A protein surface that mixes oily side chains with charges and amides poses two problems at once. A binder has to cover the nonpolar groups, and it has to offer new partners to the polar groups it pulls away from water. The site considered here, on the bacterial small ribosomal subunit protein uS9, is such a surface, and the binder is an antibody Fv. All structures and outcomes below are computed, so "better" and "worse" reflect predictions rather than measured affinities.

The target sequence is: MIQESVATGRRKQAVSSVRLRSGNGKIDVNGKTLEQYFPLEVQRATILAPLRMLGDVNSFDLIIRVSGGGVQGQVIATRLGLARAVLQEKEDMKQELKAQGFLTRDPRKKERKKYGRKKARKSFQFSKR

The starting design is: VH: EVQLVQSGAEVKKPGESLKISCKGSGYTFTSGNIGWVRQMPGKGLEWMGYIILRLDLTRYSEKFKVQVTISADKSISTAYLQWSSLKASDTAMYYCARGPNVDTGITAMDVWGQGTLVTVSS VL: DIVMTQTPLSLSVTPGQPASISCRSSQSLLDILGLQLLHWYLQKPGQSPQLLIYEASNRFSGVPDRFSGSGSGTDFTLKISRVEAEDVGVYYCMQSRGPIYTFGQGTKVEIK

A model of the two together, with the target as the first chain:
């Protein structure tokens, strides 16, 4: 039972207040669903990357109040706010969040191709037969 | 090699407590969630809940929410499933499984323990 | 909870013939990241479940290519192009889209 964590992220003129709590995967952005507010998959993947590091985005509810700037600025501000909220819950994740660039306003060089799942893994039980 | 090794079979009486274990090896233990699955004799698989190890956060299926406690000791890479008062209806095979895992990016339960048979009879 | 319904519940298959198992969910399994959070497992007699297909269509490492998964939303299919004796067991679909995971009832596959 996680307490509520609240943090703010900023990118240029965009400001995003992110409230993180234990829940059932409900995400509210300015009164809309995440998909309604950020319709592109890449936008949503960028925003939720800090939660993916915890292994399951569906275990949390988010309340996001975002304003100002352009859409990309709001995406980055929201990811930063979320990363800061995660850090409040688990400070020992600080080095990992920094390594992924989630604690910086301009994370372009640190963000490349780390959001997807890996495809191949070493064979285990099935191949032993 | 990535493995989950569970504690041995248990024979118990109704009302007794029990704590069974699931030890992970061959990977960064906190990179994945550990879930527990029940299989009653002759029946299908039932997901009981999991622990998000990085947060020490547990999530339970409503059916099991008050019946069991899921916990972990990260210092020895071990997750636990625990009953405070067993019932005959708790007789089942119990599996632990890893997943989702942030290092692999796989959202499924990809590595399973061998199972722990729990028999509760008067 | 998301209800998972498998059909058929039992299959008796001549070796070398194809088999197909359907899994239908009560809600869409598409997540916010565009993944279909539907997975297939095989439990061989006396063994732990093993992952076959993850995220609807990806074969897990070491799984023979005669196994394939397809589908999206609420309707998913596992196919075995040529059933072998080692494929005997109970097949389960499982969803991880909801905060509470659920399995289908299982499909028992036997050799004729």
């Amino acid at each position: 039972m996680i307490q509520e964590s609240v943090a703010t992220g900023r990118r240029k003129q965009a400001v995003s207040s992110v409230r993180l709590r234990s829940g059932n995967g409900k995400i509210d952005v300015n009164g809309k669903t995440l998909e309604q507010y950020f319709p592109l998959e890449v936008q949503r993947a960028t925003i939720l990357a800090p939660l993916r590091m915890l292994g399951d985005v569906n275990s949390f509810d988010l309340i996001i109040r975002v304003s100002g700037g352009g859409v990309q600025g709001q995406v980055i501000a929201t990811r930063l706010g979320l990363a800061r909220a995660v850090l409040q819950e688990k400070e020992d994740m600080k080095q990992e969040l920094k390594a992924q660039g989630f604690l910086t306003r301009d994370p372009r060089k640190k963000e490349r191709k780390k959001y997807g799942r890996k495809k191949a893994r070493k064979s285990f039980q099935f191949s032993k037969r | 090699e990535v493995q989950l090794v569970q504690s041995g079979a248990e024979v118990k009486k109704p009302g007794e407590s029990l704590k069974i274990s699931c030890k992970g090896s061959g990977y960064t233990f906190t990179s994945g969630n550990i879930g527990w699955v029940r299989q009653m004799p002759g029946k299908g698989l039932e997901w009981m809940g999991y622990i998000i190890l990085r947060l020490d956060l547990t999530r339970y299926s409503e059916k099991f929410k008050v019946q069991v406690t899921i916990s972990a000791d990260k210092s020895i890479s071990t997750a636990y499933l625990q009953w405070s008062s067993l019932k005959a209806s708790d007789t089942a095979m119990y599996y632990c499984a890893r997943g989702p895992n942030v290092d692999t990016g796989i959202t499924a339960m990809d590595v399973w323990g061998q199972g722990t048979l729990v028999t509760v009879s008067s | 909870d998301i209800v998972m319904t498998q059909t058929p519940l039992s299959l008796s298959v001549t070796p070398g013939q194809p088999a197909s198992i359907s899994c239908r969910s009560s809600q869409s399994l598409l997540d916010i990241l565009g993944l279909q959070l539907l997975h297939w497992y095989l439990q061989k007699p006396g063994q732990s479940p093993q992952l076959l297909i993850y995220e609807a269509s990806n074969r897990f490492s070491g799984v023979p290519d005669r196994f394939s998964g397809s589908g999206s939303g609420t309707d998913f299919t596992l196919k075995i192009s040529r059933v072998e004796a080692e494929d005997v067991g109970v097949y389960y679909c499982m969803q991880s889209r909801g905060p509470i995971y659920t399995f289908g009832q299982g499909t028992k596959v036997e050799i004729k």

Numbering runs sequentially along each chain and follows no antibody scheme. In the starting model, heavy-chain I52, L55 and L57 of CDR-H2 gather around target F60, while heavy-chain R54 lies against target L54 and M93 and forms a salt bridge with E96. Heavy-chain Y50 and light-chain Y101 both hydrogen-bond to target D56. Light-chain I32 and L33 rest on a helical stretch that includes target R44, A45, L48 and R52. This design is the first running best, and each mutant is built on whichever design holds that place.

Light-chain Y54->D/R97->H: predicted binding deteriorates sharply versus the running best. Light-chain R97, in CDR-L3, hydrogen-bonds to target N58 beforehand, whereas the framework residue Y54 has no steady contact. Histidine is shorter than arginine and mostly neutral, so it may fail to replace that bond. However, the mutant cannot be placed reliably on the target, and the two swaps cannot be judged separately. Neither is kept.

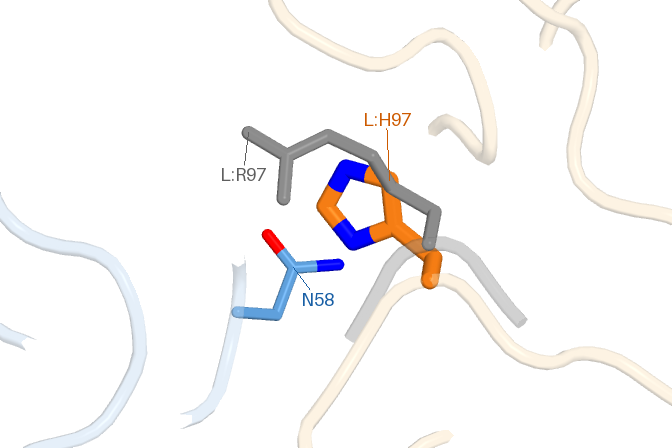
Light-chain R97->H is shown with target N58, with the old side chain gray, the new one orange and the target blue, as in all the close-ups. Each close-up shows one of several predicted models, with close polar atoms joined by dashes; the text goes by what most predictions agree on, which may be fewer bonds.

For light-chain L35->N/N58->D, predicted affinity is diminished versus the running best. These positions, in CDR-L1 and CDR-L2, make no lasting contact with the target to begin with. One swap makes a nonpolar side chain polar and the other adds a negative charge, but with no trustworthy model of the new complex, the loss goes unexplained. Both are dropped.

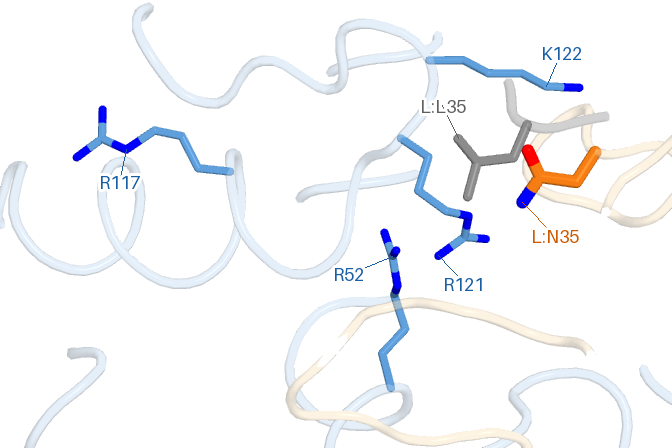
Light-chain L35->N is shown with target R52, R117, R121 and K122.

The light-chain Y54->Q mutant will presumably bind more weakly than the running best. Again the binding geometry is uncertain. This time the framework tyrosine changes alone, so it matters despite lacking a steady partner on the target. Its ring may support the neighboring loops in a way that neither glutamine nor aspartate can. The starting design stays.

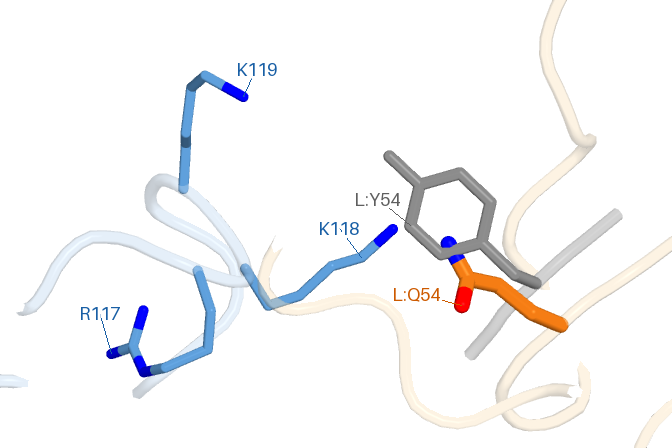
Light-chain Y54->Q is shown with target R117, K118 and K119.

What heavy-chain V111->D/light-chain F60->Y does, basically, is leave predicted binding as it was. Neither the CDR-H3 position nor the CDR-L2 position engages the target consistently, before or after. The added carboxylate and hydroxyl seem to be tolerated without finding anything to do at the interface, and they are not carried forward.

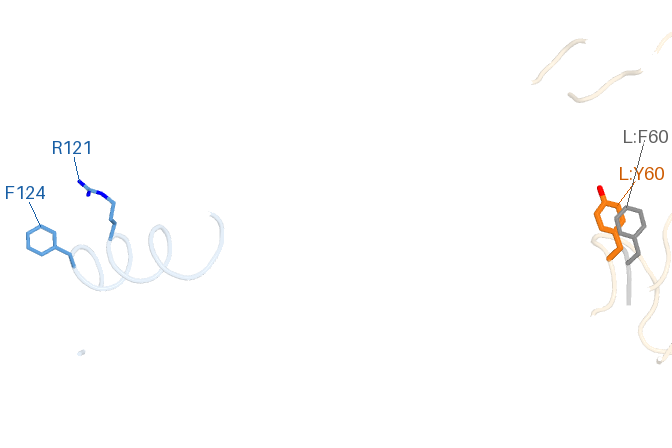
Light-chain F60->Y is shown with target R121 and F124.

The modeled complex suggests that light-chain I32->V/G98->K greatly tightens binding. In CDR-L1, isoleucine packs against target L34, R44 and L48. Valine, one carbon smaller, sits against L34 and E35 and keeps the backbone hydrogen bond to R44. In CDR-L3, the lysine only grazes target N24, where glycine had no steady contact.

The whole binder also shifts. Heavy-chain R59 gives up a bond to the backbone of target S59 and gains one to N24, light-chain R97 reaches the backbone of target N24, and heavy-chain P100 settles against target D56. The benefit may come from this reseating, though neither swap can be credited alone. The double mutant becomes the running best.

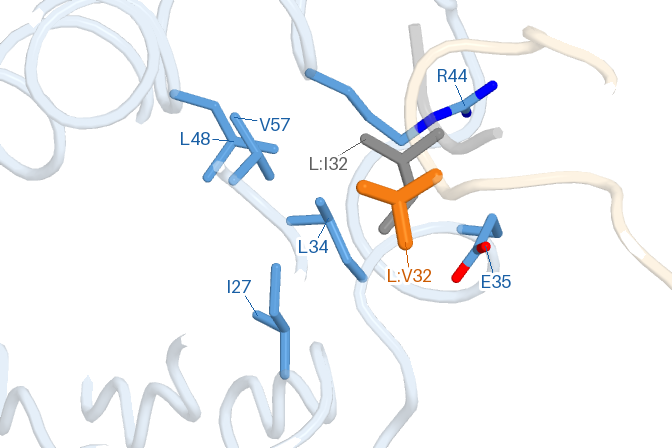
Light-chain I32->V is shown with target L34, E35, R44 and L48.

Light-chain D31->S: modeled binding deteriorates versus the running best. The CDR-L1 aspartate brushes target N58, and serine makes no steady contact. Elsewhere, heavy-chain L57 leaves target M1, while heavy-chain R59 regains the backbone of target S59. These small changes do not clearly explain the result, although the carboxylate might help organize its own loop. Aspartate stays.

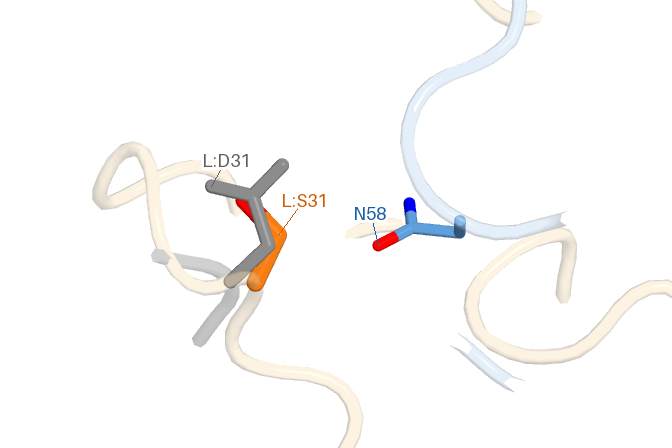
Light-chain D31->S is shown with target N58.

For heavy-chain R59->Y/light-chain G34->Y, computed affinity is diminished. The CDR-H2 arginine bonds to target N24 and the backbone of G23. Tyrosine keeps the G23 bond, loses N24, and both packs against S59 and bonds to its backbone. In CDR-L1, a glycine that scarcely meets target E41 becomes a tyrosine that bonds to E35 and leans on R44. The new contacts look attractive, but the binder moves, perhaps because two rigid rings are awkward to accommodate. Both swaps are set aside.

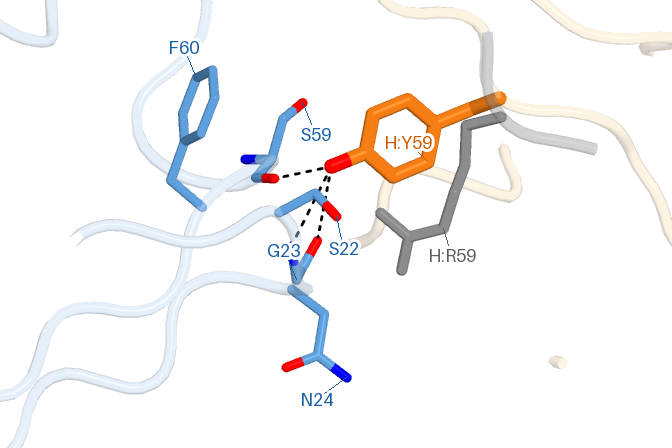
Heavy-chain R59->Y is shown with target G23, N24, S59 and F60.

The light-chain R97->F mutant is expected to bind far more weakly than the running best. Arginine here hydrogen-bonds to target N58 and the backbone of N24, linking two target loops. A phenylalanine side chain cannot donate such bonds. Their loss is a plausible cause, although the mutant yields no dependable complex to inspect. Arginine is retained.

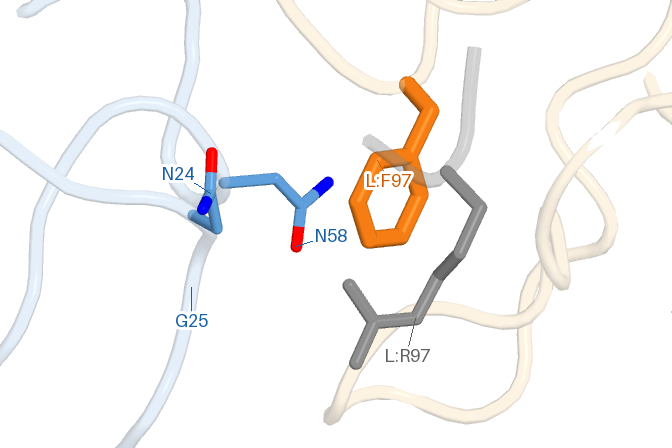
Light-chain R97->F is shown with target N24, G25 and N58.

What heavy-chain L55->Q does is greatly reduce predicted binding. The CDR-H2 leucine nestles among target I2, L54 and F60, while glutamine keeps only F60. The two side chains are similar in size, which points to polarity as the problem: an amide gives up water to enter this oily patch and gets no hydrogen bond in return. The swap is rejected.

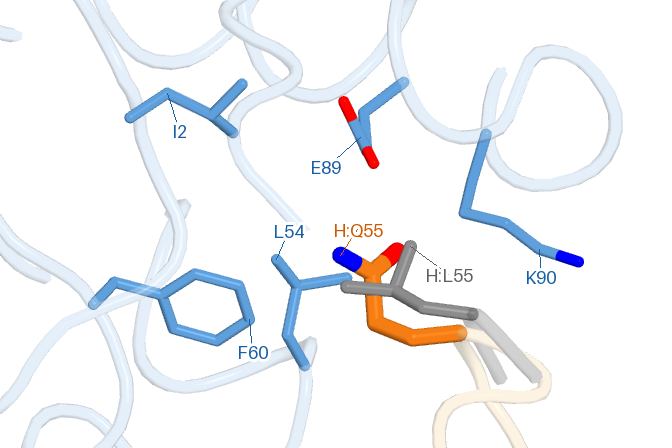
Heavy-chain L55->Q is shown with target I2, L54, F60, E89 and K90.

The modeled complex suggests that light-chain L35->Y loosens binding. Leucine has no steady target contact, and the larger tyrosine just reaches target Y115. The binder shifts, so that heavy-chain R54 gains a backbone hydrogen bond with target K90 and light-chain V32 meets target L48, while light-chain R97 loses the backbone of target N24. Since the earlier mutant with asparagine here also fared worse, leucine may help shape CDR-L1. It stays in place.

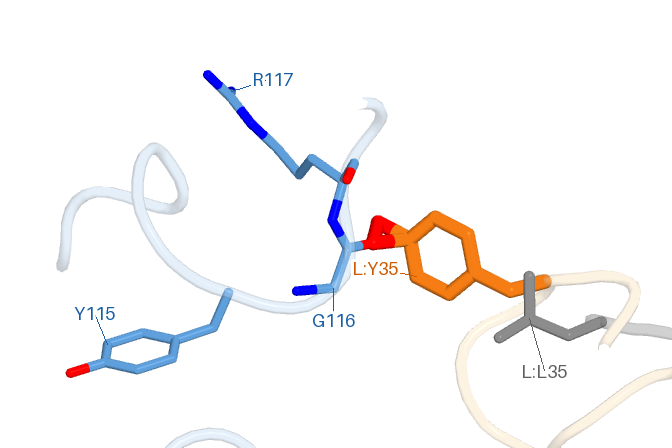
Light-chain L35->Y is shown with target Y115, G116 and R117.

In the prediction, light-chain Y101->T leaves the binder about as sticky toward the target as before. The CDR-L3 tyrosine hydrogen-bonds to target D56, which the short threonine does not reach. Heavy-chain P100 also loses its contact with target D56, and light-chain R97 trades its bond to the backbone of target N24 for a backbone bond with N58. The tyrosine's bond thus seems either modest in value or readily compensated. The running best is unchanged.

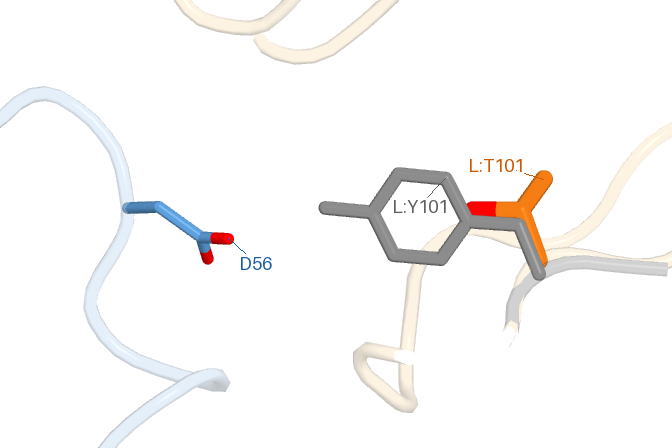
Light-chain Y101->T is shown with target D56.

Heavy-chain R59->E/V102->T: predicted binding deteriorates severely, and no reliable binding geometry emerges. Glutamate reverses the charge at position 59 and cannot donate the bonds that arginine makes to target G23 and N24. In CDR-H3, threonine puts a hydroxyl where valine packs against target M53. The charge reversal is the more drastic chemistry, but the pair does not isolate it. Neither swap is kept.

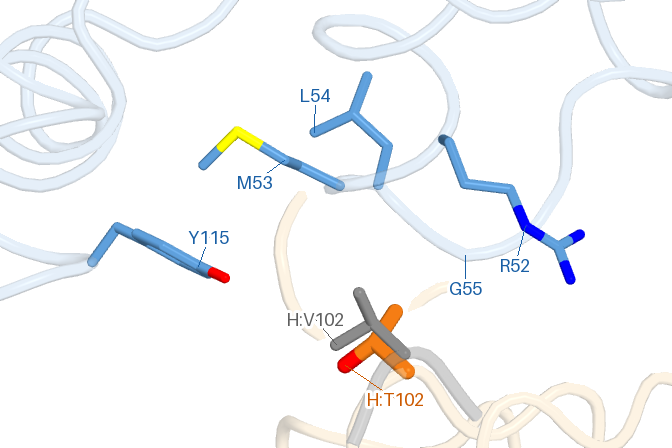
Heavy-chain V102->T is shown with target R52, M53, L54 and G55.

For light-chain R97->Y, predicted affinity is greatly diminished. Tyrosine only skims target N58 and makes neither of arginine's hydrogen bonds. As the binder shifts, heavy-chain R59 loses target N24 and light-chain L33 loses target R52, although heavy-chain R54 picks up target M53. A hydroxyl therefore does not rescue an aromatic ring here. Together with the phenylalanine and histidine mutants, this suggests a need for arginine's flexible reach and charged donor group, and arginine stays.

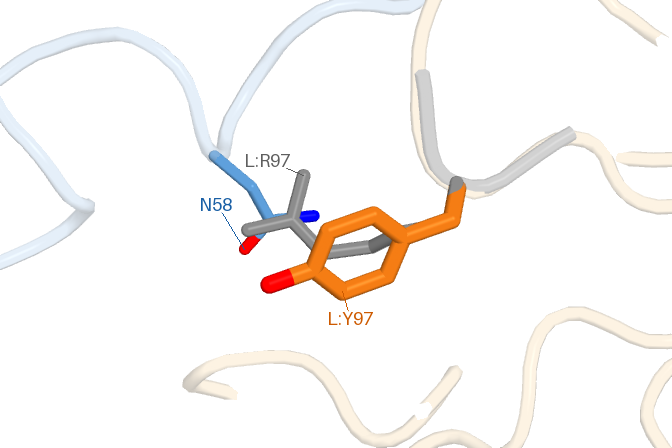
Light-chain R97->Y is shown with target N58, with the old binder laid onto the new pose.

The heavy-chain V102->Q mutant is expected to bind on par with the running best. Glutamine preserves valine's packing against target M53 and adds a hydrogen bond to E96. That bond may merely repay the cost of taking both partners out of water and fixing a flexible side chain. Valine is carried forward.

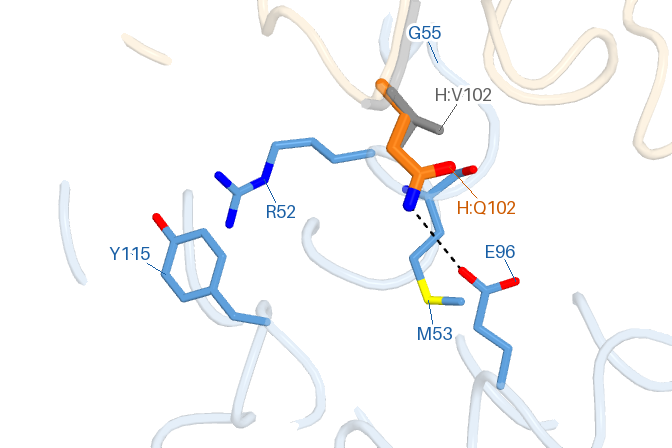
Heavy-chain V102->Q is shown with target R52, M53, G55 and E96.

What heavy-chain S31->H/L55->I does is boost predicted binding. In CDR-H1, serine has no steady contact, while histidine lightly touches target E96. Isoleucine keeps leucine's contacts with target I2, L54 and F60 and adds K90 in this model. Unlike glutamine, it changes the shape at position 55 while staying nonpolar. Either swap or both could supply the gain, and both enter the new running best.

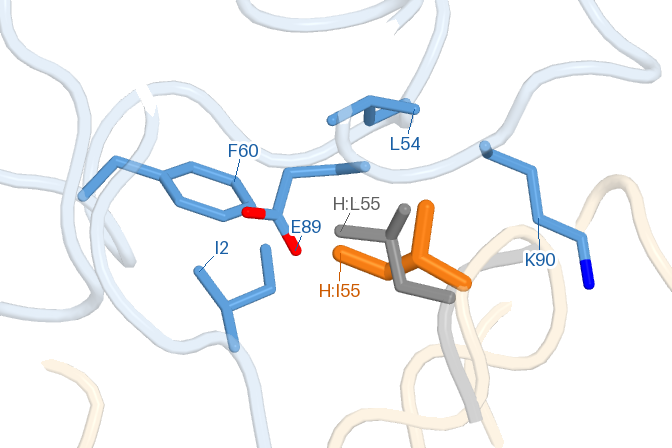
Heavy-chain L55->I is shown with target I2, L54, F60, E89 and K90.

The modeled complex suggests that heavy-chain N33->K/light-chain P99->L greatly loosens binding. The CDR-H1 asparagine has only glancing contact with target L54 and D56, whereas lysine forms a salt bridge with D56 and bonds to S59. In CDR-L3, however, proline's packing against target N24, N58 and S59 gives way to a backbone bond with N24.

The binder shifts, bringing light-chain V32 against target I27. Heavy-chain R59 loses target G23 and N24, and light-chain Y101 loses target D56. Removing proline may relax a well-fitted loop, or lysine may displace its neighbors. In either case the new salt bridge does not make up the difference, and the pair is dropped.

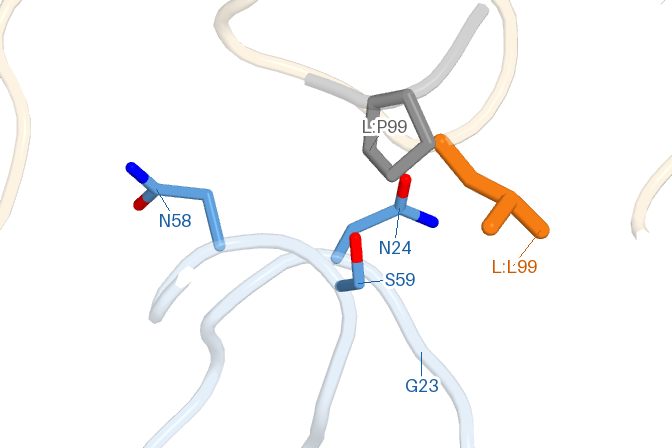
Light-chain P99->L is shown with target G23, N24, N58 and S59.

In the prediction, light-chain Y101->R renders the binder stickier toward the target. Tyrosine's hydrogen bond to target D56 becomes a salt bridge, and heavy-chain Y50 gains a bond to the same aspartate. Light-chain D31 loses a bond to target N58, and light-chain R97 loses the backbone of target N24. Threonine showed that the tyrosine could go at little cost, so the advantage probably lies in bringing a positive charge to the carboxylate. This mutant becomes the running best.

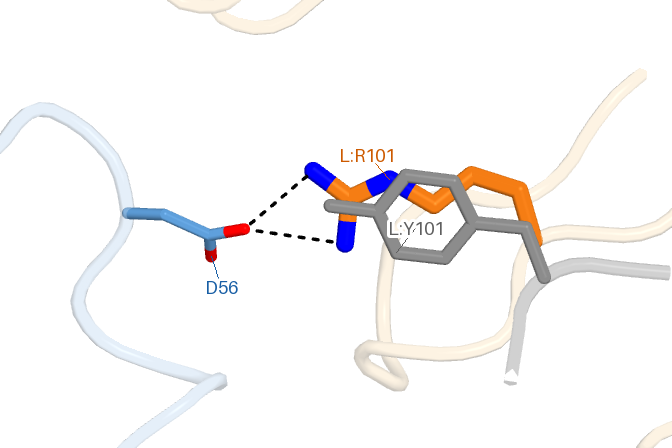
Light-chain Y101->R is shown with target D56.

The best design overall combines heavy-chain S31->H/L55->I with light-chain I32->V/G98->K/Y101->R. It is predicted to bind far better than the start, and its interface is modeled with confidence.

Its sequence is: VH: EVQLVQSGAEVKKPGESLKISCKGSGYTFTHGNIGWVRQMPGKGLEWMGYIILRIDLTRYSEKFKVQVTISADKSISTAYLQWSSLKASDTAMYYCARGPNVDTGITAMDVWGQGTLVTVSS VL: DIVMTQTPLSLSVTPGQPASISCRSSQSLLDVLGLQLLHWYLQKPGQSPQLLIYEASNRFSGVPDRFSGSGSGTDFTLKISRVEAEDVGVYYCMQSRKPIRTFGQGTKVEIK

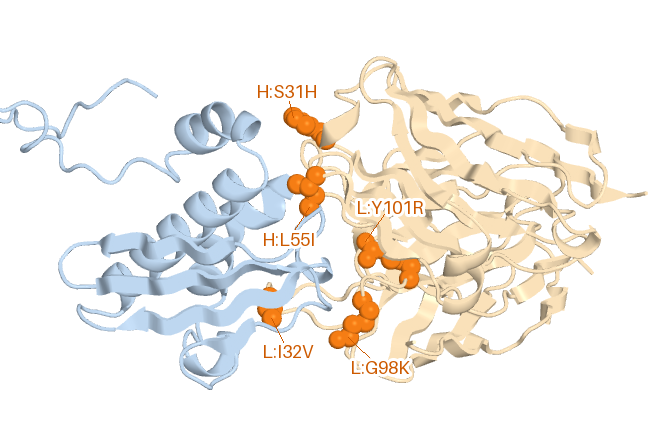
The whole final complex is shown with the target pale blue, the binder pale orange and the side chains that differ from the start as orange spheres.

The predictions favor nonpolar cover for the patch around target I2, L54 and F60, supplied by heavy-chain I52, I55 and L57. Beside it, heavy-chain R54 pairs with target D92 and E96, and heavy-chain H31 hydrogen-bonds to E96 in the final model. Heavy-chain position 102 can meet target M53 with either valine or glutamine. On the target's helices, the favored design uses the aliphatic light-chain V32 and L33, although the valine was only tested together with light-chain K98.

On the polar loops, the predictions favor long hydrogen-bond donors: light-chain R101 with heavy-chain Y50 at target D56, light-chain R97 at target N58, and heavy-chain R59 at target G23, N24 and S59, with light-chain P99 packed alongside. They disfavor an amide at heavy-chain 55, aromatic rings at light-chain 97, and casual changes to light-chain D31, L35 and Y54, which seem to matter beyond their direct contacts. Above all, they favor adding a contact only where the surrounding packing and these arginine anchors survive.